# Redesigning a minibinder against ribosomal protein uS4

The target is small ribosomal subunit protein uS4 from the Parcubacteria group; the sequence shown may be only one domain of it.

Target sequence: MQKAVVRKRPPSQPSEYGRQLQTKQELRNEYLLRERKFKRYVQEILKAKSKEGDKAELLLRKLEMRLDNVVFRMGFSPTRAGSRQLVSHGHIFVNGKLVNVPSMEVKKGDAVSIKPTSLKNTFFKNLPTNIKSYVPPSWISLDKEALSGSITNVPSPGEVTLTVDLPLVFEFYSR

Starting binder, 80 residues: GGPSFKITIDVMKDEDGKYDVSIMLIGVEEYQEEIAAILQEEKKDALKKMNKAKSKEEVREIARELKERIKEKVEEVLSQ

Predicted structure:
Amino acid sequence: MQKAVVRKRPPSQPSEYGRQLQTKQELRNEYLLRERKFKRYVQEILKAKSKEGDKAELLLRKLEMRLDNVVFRMGFSPTRAGSRQLVSHGHIFVNGKLVNVPSMEVKKGDAVSIKPTSLKNTFFKNLPTNIKSYVPPSWISLDKEALSGSITNVPSPGEVTLTVDLPLVFEFYSR
Amino acid sequence: GGPSFKITIDVMKDEDGKYDVSIMLIGVEEYQEEIAAILQEEKKDALKKMNKAKSKEEVREIARELKERIKEKVEEVLSQ
């Protein structure tokens, strides 16, 4: 047990810090980001001289428009981890060109598809069938036969997860 | 034992700030047309409720109910 560890302050606010930390960890883990990358996104937004901002909206947009996340939202893999792997291993085209950078920012109008020669890989054995029942977000136009999707709108502000209180993320990093 | 399929529901907001969902069903190779119709109808109903909800907790409960209703209906389809 803790030898002679003495609290230097009353624990009057351990729940506040604890909630901020937990919330930050939940959001970071949702997108499978390492602390350095996630902190960079948040700090860029905190330091921005944007006219005004719903900082939560800006953060969610940065996270949602990552290529690995877009591949996930198009239904090409059932998990963000799988989607990142598809990108890093060279199975994803953006506008007809191979892109293997999971953090690439996808823009409105970009087309994201599976490299045709990759479709013979066992990774995709069940995708043509499973994607037929997939119901994507409204901001994605998905061609299920071609296994290709396009971004029709920028995701609007909202909850990335139902359990995350985004202001607490910014509070955690504002110290 | 247990079900041979998995349901994933993600809740987000669209460009107008209205709730939206995506629904993924994995592990079912039959009845795709019937299942797709079920998922679209359940999504439609759930979104009506979510966009009238007064709190994030209500939205979470609606999402849990949506998942359970889809599970039940897909299990019915698979047992026919």

The structures and outcomes here are all computed: a model's own judgement of each predicted interface, not a laboratory assay, decides how a variant is labelled, and whether any of these designs really binds is unknown.

## 1. E15->H

Is the E15->H variant worth pursuing for binding?

The starting design is the first baseline. Its E15 sits in the loop after strand 1, where it packs against the target's N153 and hydrogen-bonds to it. The substitution trades a negatively charged side chain for an aromatic ring that can still take part in polar contacts.

Yes, it is predicted to bind better, by a plain margin, and H15 joins the baseline. The hydrogen bond to N153 disappears, but H15 still packs there. Elsewhere, the binder's M12 now reaches the target's W139, and its A36 settles against S133. That extra packing may outweigh the lost hydrogen bond, though the link is only an inference.

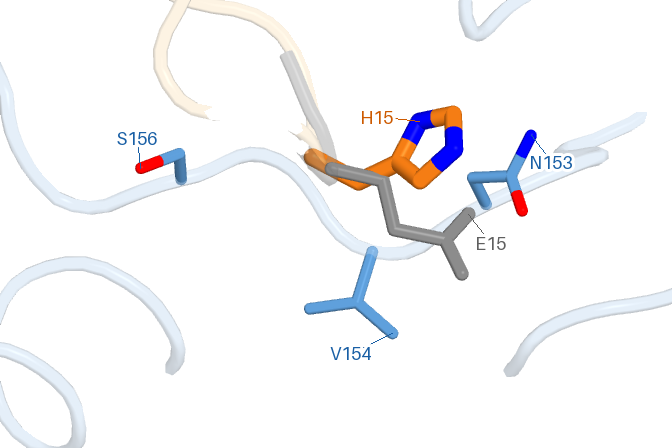
E15->H on the binder, with the old side chain in gray, the new one in orange and the target's N153, V154 and S156 in blue. These views use one predicted model apiece and draw its polar contacts as dashes; the description keeps to bonds found in a majority of the models.

## 2. M24->P

Explain whether the M24->P variant gains or loses affinity for the target compared with the running best.

M24 lies on strand 2 of the binder. Its long, flexible, nonpolar side chain packs against three target residues: G75, P78 and Y134. Proline is also nonpolar, but it is shorter and rigid, and its backbone nitrogen has no hydrogen to donate.

It loses affinity in the prediction, and the loss is large, so M24 stays. The model no longer settles on a pose it trusts, which leaves no new contacts to read. Proline is a poor fit for most β-strands, so disruption of the strand is a likely cause, with the loss of methionine's reach a possible addition.

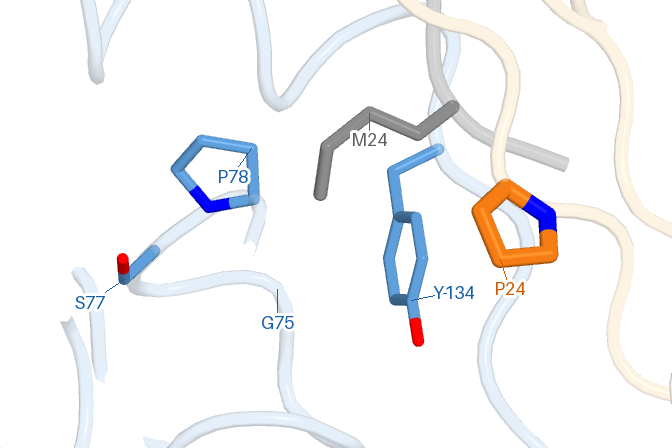
M24->P on the binder, shown with the target's G75, S77, P78 and Y134.

## 3. I23->G

True or false: I23->G would boost the binder's affinity for the target.

I23 is the neighbor of M24 on strand 2. Its backbone hydrogen-bonds with the backbone of the target's V135, and its side chain packs against that same valine. Glycine keeps a backbone but has no side chain beyond a hydrogen.

False; predicted affinity goes down, and by a large amount. The baseline keeps I23. Again the model offers no placement firm enough to interpret. Glycine removes all the nonpolar surface that met V135 and makes the strand more flexible, and either change could contribute.

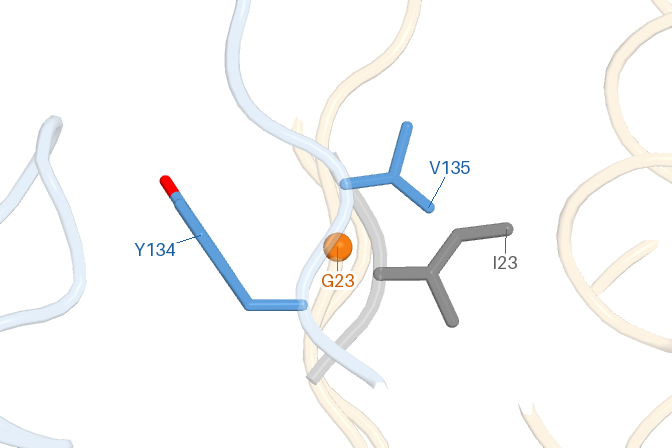
I23->G on the binder, shown with the target's Y134 and V135.

## 4. D20->H

Is the D20->H variant worth pursuing for binding?

D20, on strand 2, is a polar anchor. It packs against the target's P137 and S138, and its side chain hydrogen-bonds to S138, including that residue's backbone. The substitution replaces a small, negatively charged group with a larger ring.

No, it is predicted to bind much worse, and D20 remains in the baseline. The interface is no longer predicted with any confidence, so the fate of each contact can't be followed. A plausible reason is that histidine lacks the compact acidic group that serves S138 in the baseline.

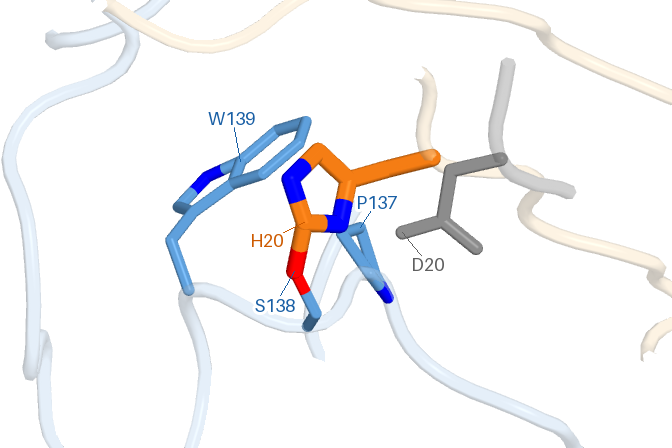
D20->H on the binder, shown with the target's P137, S138 and W139.

## 5. M12->N

Explain whether the M12->N variant gains or loses affinity for the target compared with the running best.

M12 is on strand 1 of the binder. In the current baseline it packs against the target's P137 and W139, two largely nonpolar partners. Asparagine is shorter and polar.

It loses affinity, according to the model, and heavily. M12 is kept. No dependable pose comes back for the variant, so its contacts are unknown. The likely reason is a mismatch of character: a proline and a tryptophan offer nonpolar surface, which methionine can cover and a short amide covers poorly.

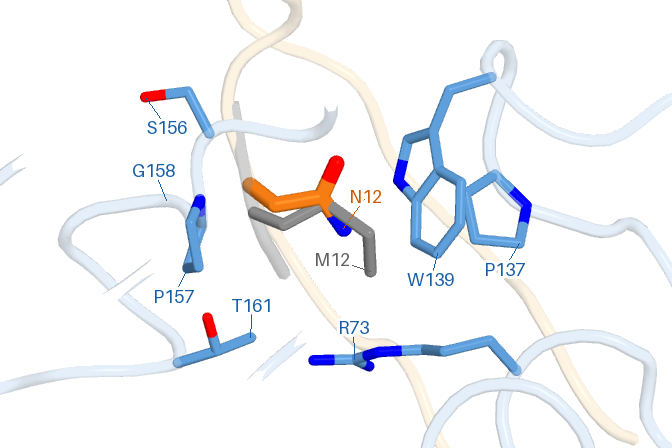
M12->N on the binder, shown with the target's R73, P137, W139, S156, P157, G158 and T161.

## 6. I23->Q

True or false: I23->Q would boost the binder's affinity for the target.

This returns to position 23 on strand 2, where isoleucine pairs with the target's V135 through the backbone and packs against it with its side chain. Glutamine, unlike glycine, supplies a side chain of good length, but one that ends in a polar amide.

False; affinity is predicted to drop sharply, and I23 stays in place. This time the pose can be read. The backbone pairing with V135 survives, while the side-chain packing is gone. The binder's Q32 also gains a hydrogen bond to the backbone of S133, which doesn't rescue the variant. The backbone link alone therefore seems insufficient, and a polar side chain is probably a poor partner for valine.

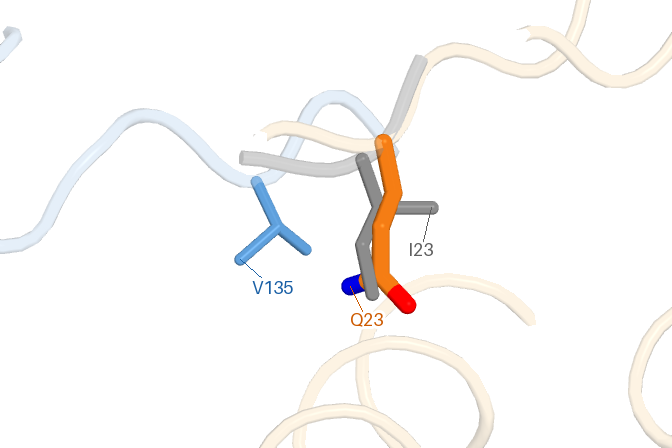
I23->Q on the binder, shown with the target's V135.

## 7. S22->A

Is the S22->A variant worth pursuing for binding?

S22 is on strand 2, packed against the target's Y134, P136 and P137. Alanine is about the same size as serine but lacks the hydroxyl group.

Yes, the model expects better binding, a plain improvement, and A22 enters the baseline alongside H15. The listed contacts are the same three as before, so the gain doesn't come from a new partner. It may come from polarity: serine's hydroxyl had no recorded hydrogen bond to the target here, and a methyl group suits a surface made of two prolines and a tyrosine.

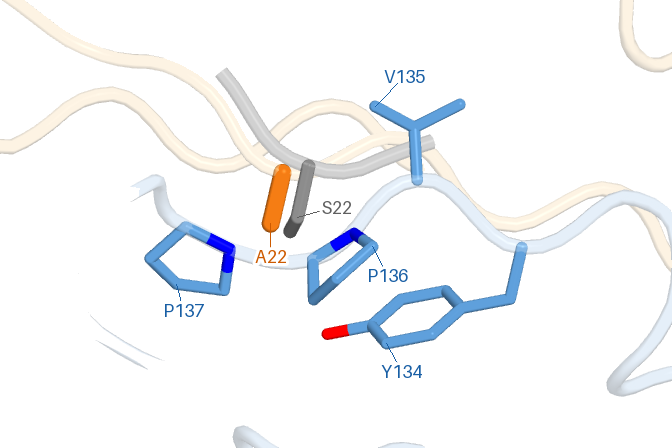
S22->A on the binder, shown with the target's Y134, V135, P136 and P137.

## 8. E41->A

Explain whether the E41->A variant gains or loses affinity for the target compared with the running best.

E41 is on helix 1 of the binder and has no steady contact with the target. The substitution removes a negative charge and most of the side chain.

Neither; predicted affinity is essentially conserved, and the baseline keeps E41. A41 makes no steady contact either. The one recorded difference is at a distance, where the binder's V59 stops packing against the target's L162. A position that doesn't touch the target would be expected to matter little, and that fits this result.

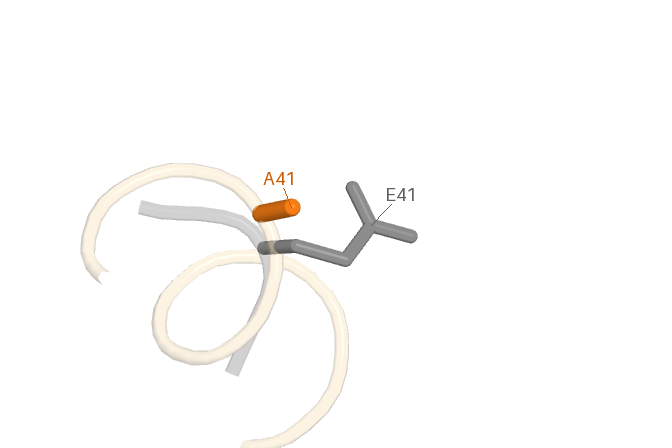
E41->A on the binder, with no target residue close enough to be drawn.

## 9. Q32->N

True or false: Q32->N would boost the binder's affinity for the target.

Q32, on helix 1, packs against the target's T129 and K132 and hydrogen-bonds to S133. Asparagine carries the same amide group on a side chain one carbon shorter.

False; affinity goes down in the prediction, a plain loss rather than a severe one. Q32 is retained. N32 has no steady contact with the target, although the neighboring Y31 of the binder now packs against K132. Because the chemical group is unchanged, the shorter reach is the likeliest explanation.

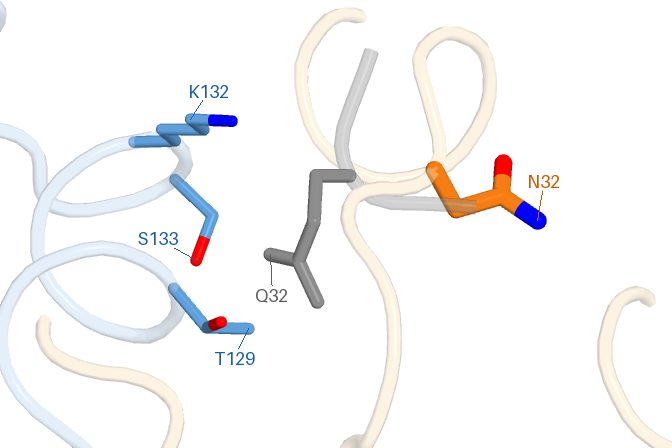
Q32->N on the binder, shown with the target's T129, K132 and S133.

## 10. M24->K

Is the M24->K variant worth pursuing for binding?

Position 24 on strand 2 comes up again, with methionine still packed against the target's G75, P78 and Y134. Lysine is also long and flexible, but it carries a positive charge at its tip.

No, it is predicted to bind far worse, and M24 holds its place. K24 keeps its packing against Y134 but loses G75 and P78. Length is not what is missing here, so the likely problem is the charge, which is costly to bury against nonpolar surface.

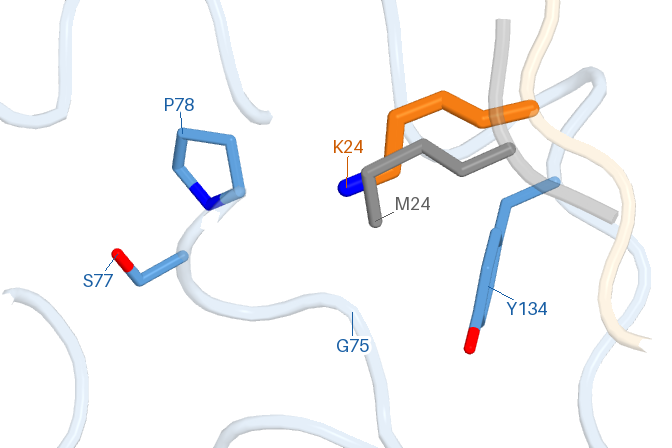
M24->K on the binder, shown with the target's G75, S77, P78 and Y134.

## 11. A36->R

Explain whether the A36->R variant gains or loses affinity for the target compared with the running best.

A36 is on helix 1, with only slight contact with the target's K132 and S133. Arginine is much larger and positively charged.

It loses affinity by the model's reckoning, and the drop is large. The baseline keeps A36. R36 does pack against S133, so more contact at this position doesn't mean a better interface. A bulky positive side chain placed near the target's lysine, K132, may be unfavorable through both size and like charge.

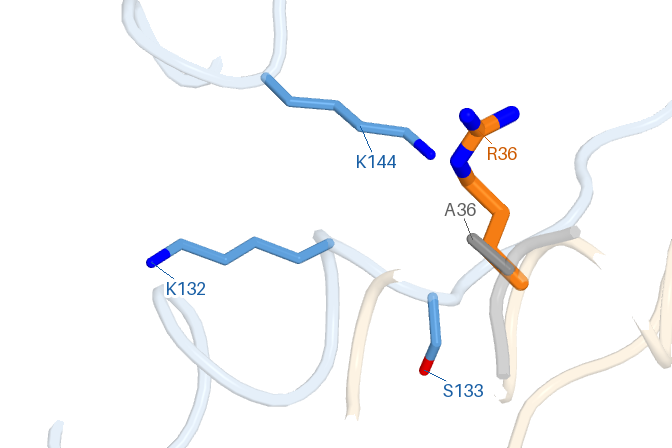
A36->R on the binder, shown with the target's K132, S133 and K144.

## 12. L39->F

True or false: L39->F would boost the binder's affinity for the target.

L39 faces the target from helix 1, packing against S133 and V135. Phenylalanine is larger and aromatic, but still nonpolar.

False; affinity is predicted to stay about level, so L39 remains. F39 packs against the same two residues, and the binder's Q32 adds a hydrogen bond to the backbone of S133 without a visible benefit overall. One nonpolar side chain standing in for another probably explains the small effect.

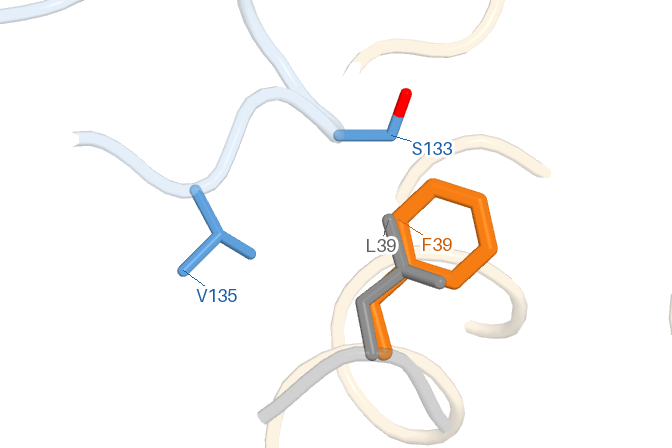
L39->F on the binder, shown with the target's S133 and V135.

## 13. I23->L

Is the I23->L variant worth pursuing for binding?

In the current baseline, I23 is recorded with its backbone pairing to the target's V135 but without steady side-chain packing. Leucine has the same number of carbons, branched at a different point.

No, weaker binding is predicted, a plain loss, and I23 is kept. Yet L23 holds the backbone pairing and also packs against V135, while the backbone of the binder's D14 gains a hydrogen bond to S156. On paper the contacts improve, so they don't explain the result. The side chain's shape may matter, but that remains a guess.

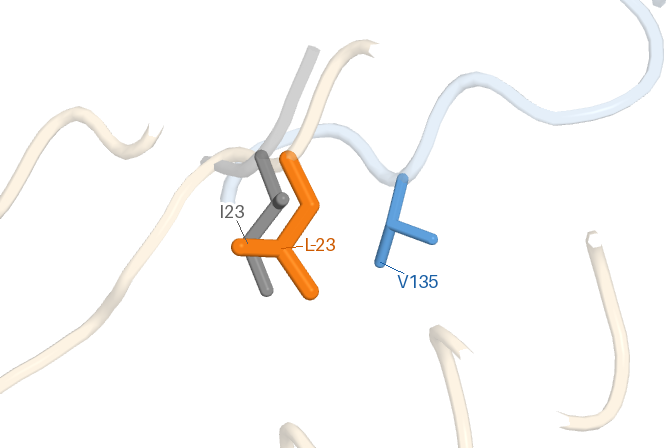
I23->L on the binder, shown with the target's V135.

## 14. V21->A

Explain whether the V21->A variant gains or loses affinity for the target compared with the running best.

V21 is on strand 2, between D20 and A22. It comes only marginally close to the target's V135, P136 and P137. Alanine is smaller and still nonpolar.

It gains affinity in the prediction, a plain step up, and A21 joins H15 and A22 in the baseline. A21 has the same marginal contacts as the valine did, and nothing else is recorded as changing. The contacts leave this gain unexplained.

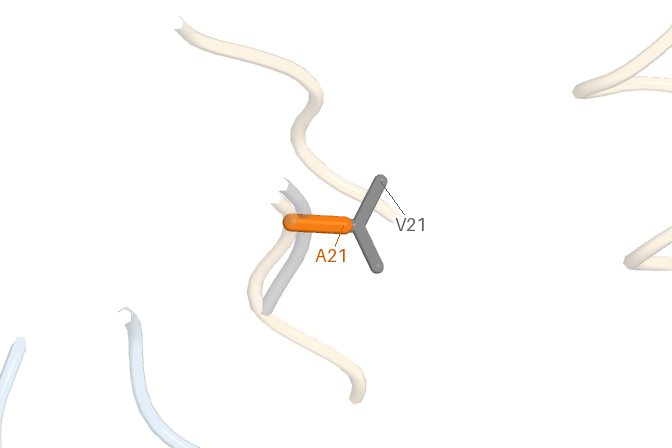
V21->A on the binder, with no target residue close enough to be drawn.

## 15. Y19->F

True or false: Y19->F would boost the binder's affinity for the target.

Y19 is at the start of strand 2 and has no steady contact with the target. The substitution removes only the hydroxyl group from the ring.

False; predicted affinity stays about level, and Y19 remains in the baseline. F19 has no steady contact either. With no clear role for the hydroxyl at the interface, little change is unsurprising.

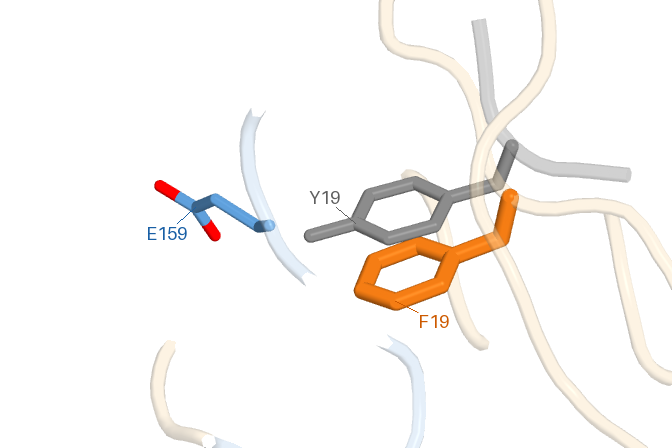
Y19->F on the binder, shown with the target's E159.

## 16. D14->E

Is the D14->E variant worth pursuing for binding?

D14, on strand 1, has only loose contact with the target's S138, W139 and S156 in this baseline. Glutamate keeps the negative charge and adds one carbon of length.

Yes, better binding is predicted, by a plain margin, and E14 is carried forward. Its side chain now hydrogen-bonds to the backbone of S156. Nearby, the binder's K13 forms a backbone pairing with G158, and H15 leaves N153 to pack against E57 and pair with S156 through its backbone. The extra reach of glutamate probably helps, though the shift in its neighbors may matter as much.

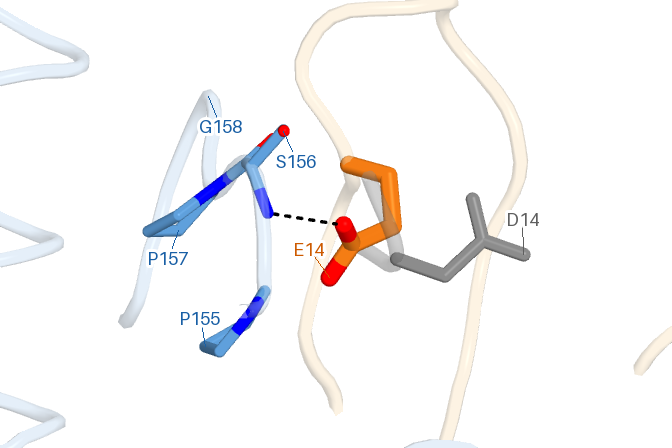
D14->E with the old binder laid onto the new pose, shown with the target's P155, S156, P157 and G158.

## 17. L39->Y

Explain whether the L39->Y variant gains or loses affinity for the target compared with the running best.

Here position 39 on helix 1 is tested with a second aromatic residue. Leucine still packs against the target's S133 and V135. Tyrosine resembles phenylalanine but ends in a hydroxyl group.

It loses affinity, the model predicts, and by a wide margin, so L39 stays. No trustworthy pose is returned. Phenylalanine was roughly neutral here, so aromaticity alone is unlikely to be the problem. The added polar hydroxyl is a reasonable suspect, although the two variants were built on different baselines.

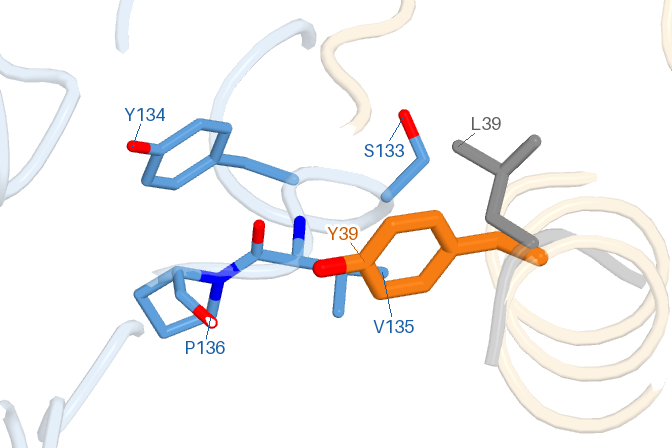
L39->Y laid onto the earlier design's pose, shown with the target's S133, Y134, V135 and P136.

## 18. V59->A

True or false: V59->A would boost the binder's affinity for the target.

V59 is on helix 2 and packs against the target's L162. Alanine is nonpolar too, but smaller.

False; affinity is expected to hold about level, and V59 is kept. A59 has no steady contact with the target, so the packing against L162 appears to contribute little on its own.

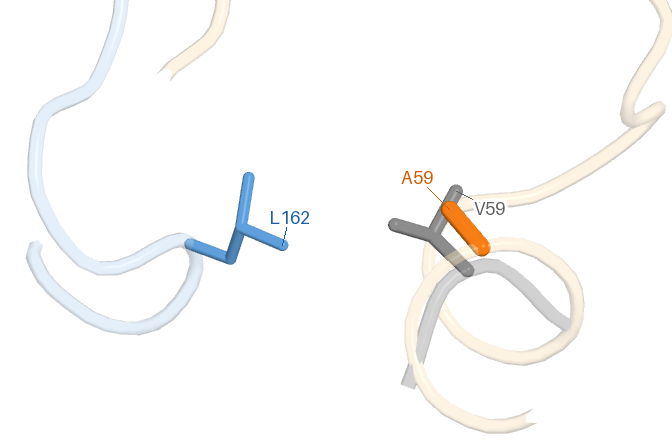
V59->A on the binder, shown with the target's L162.

## Which design stands at the end?

The final baseline carries four substitutions: D14->E, E15->H, V21->A and S22->A. It is predicted to be far better than the starting design, with a confidently modelled interface.

Final binder: GGPSFKITIDVMKEHDGKYDAAIMLIGVEEYQEEIAAILQEEKKDALKKMNKAKSKEEVREIARELKERIKEKVEEVLSQ

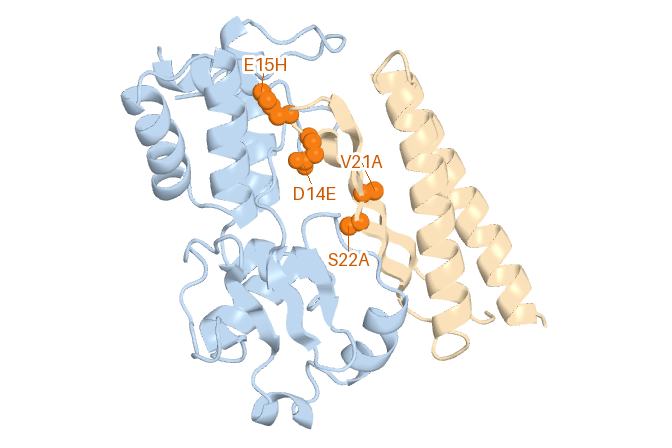
The whole final complex, with the target in pale blue, the binder in pale orange and the side chains that differ from the start as orange spheres.

## What does this target want from a binder?

The predictions favor a nonpolar strand 2 laid along the target's Y134 to S138. At position 24, a long, uncharged, nonpolar side chain is favored over G75, P78 and Y134; proline and lysine both fare far worse. At 23, isoleucine beats glycine, glutamine and leucine, so backbone pairing with V135 is not enough, and even a close nonpolar relative falls short. Small alanines are favored at 21 and 22, though only the second has a ready explanation, in its nonpolar surroundings.

Polar groups pay where they have a definite partner. Aspartate at 20 is favored for S138, and glutamine at 32 is long enough to reach T129, K132 and S133 where asparagine is not. On strand 1, glutamate at 14 reaches the backbone of S156, and histidine at 15 is preferred to glutamate, while methionine at 12 suits P137 and W139 far better than asparagine does.

Helix 1 calls for restraint. Position 39 accepts leucine or phenylalanine against S133 and V135, but tyrosine is strongly disfavored. Position 36 favors small alanine over bulky, positively charged arginine near K132. Positions 19, 41 and 59 tolerate the single changes tried.

Several contacts in the final model were never tested by substitution: the salt bridges from the binder's D10 to R73 and K56 to E159, and the side-chain hydrogen bonds from K43 and R60 to the backbones of P136 and L162. They look sensible to preserve, but their importance is an assumption. Overall, the predictions advise against putting charge or extra polarity on the nonpolar contact surface, shortening side chains that reach a polar partner, or judging a variant by its number of contacts alone.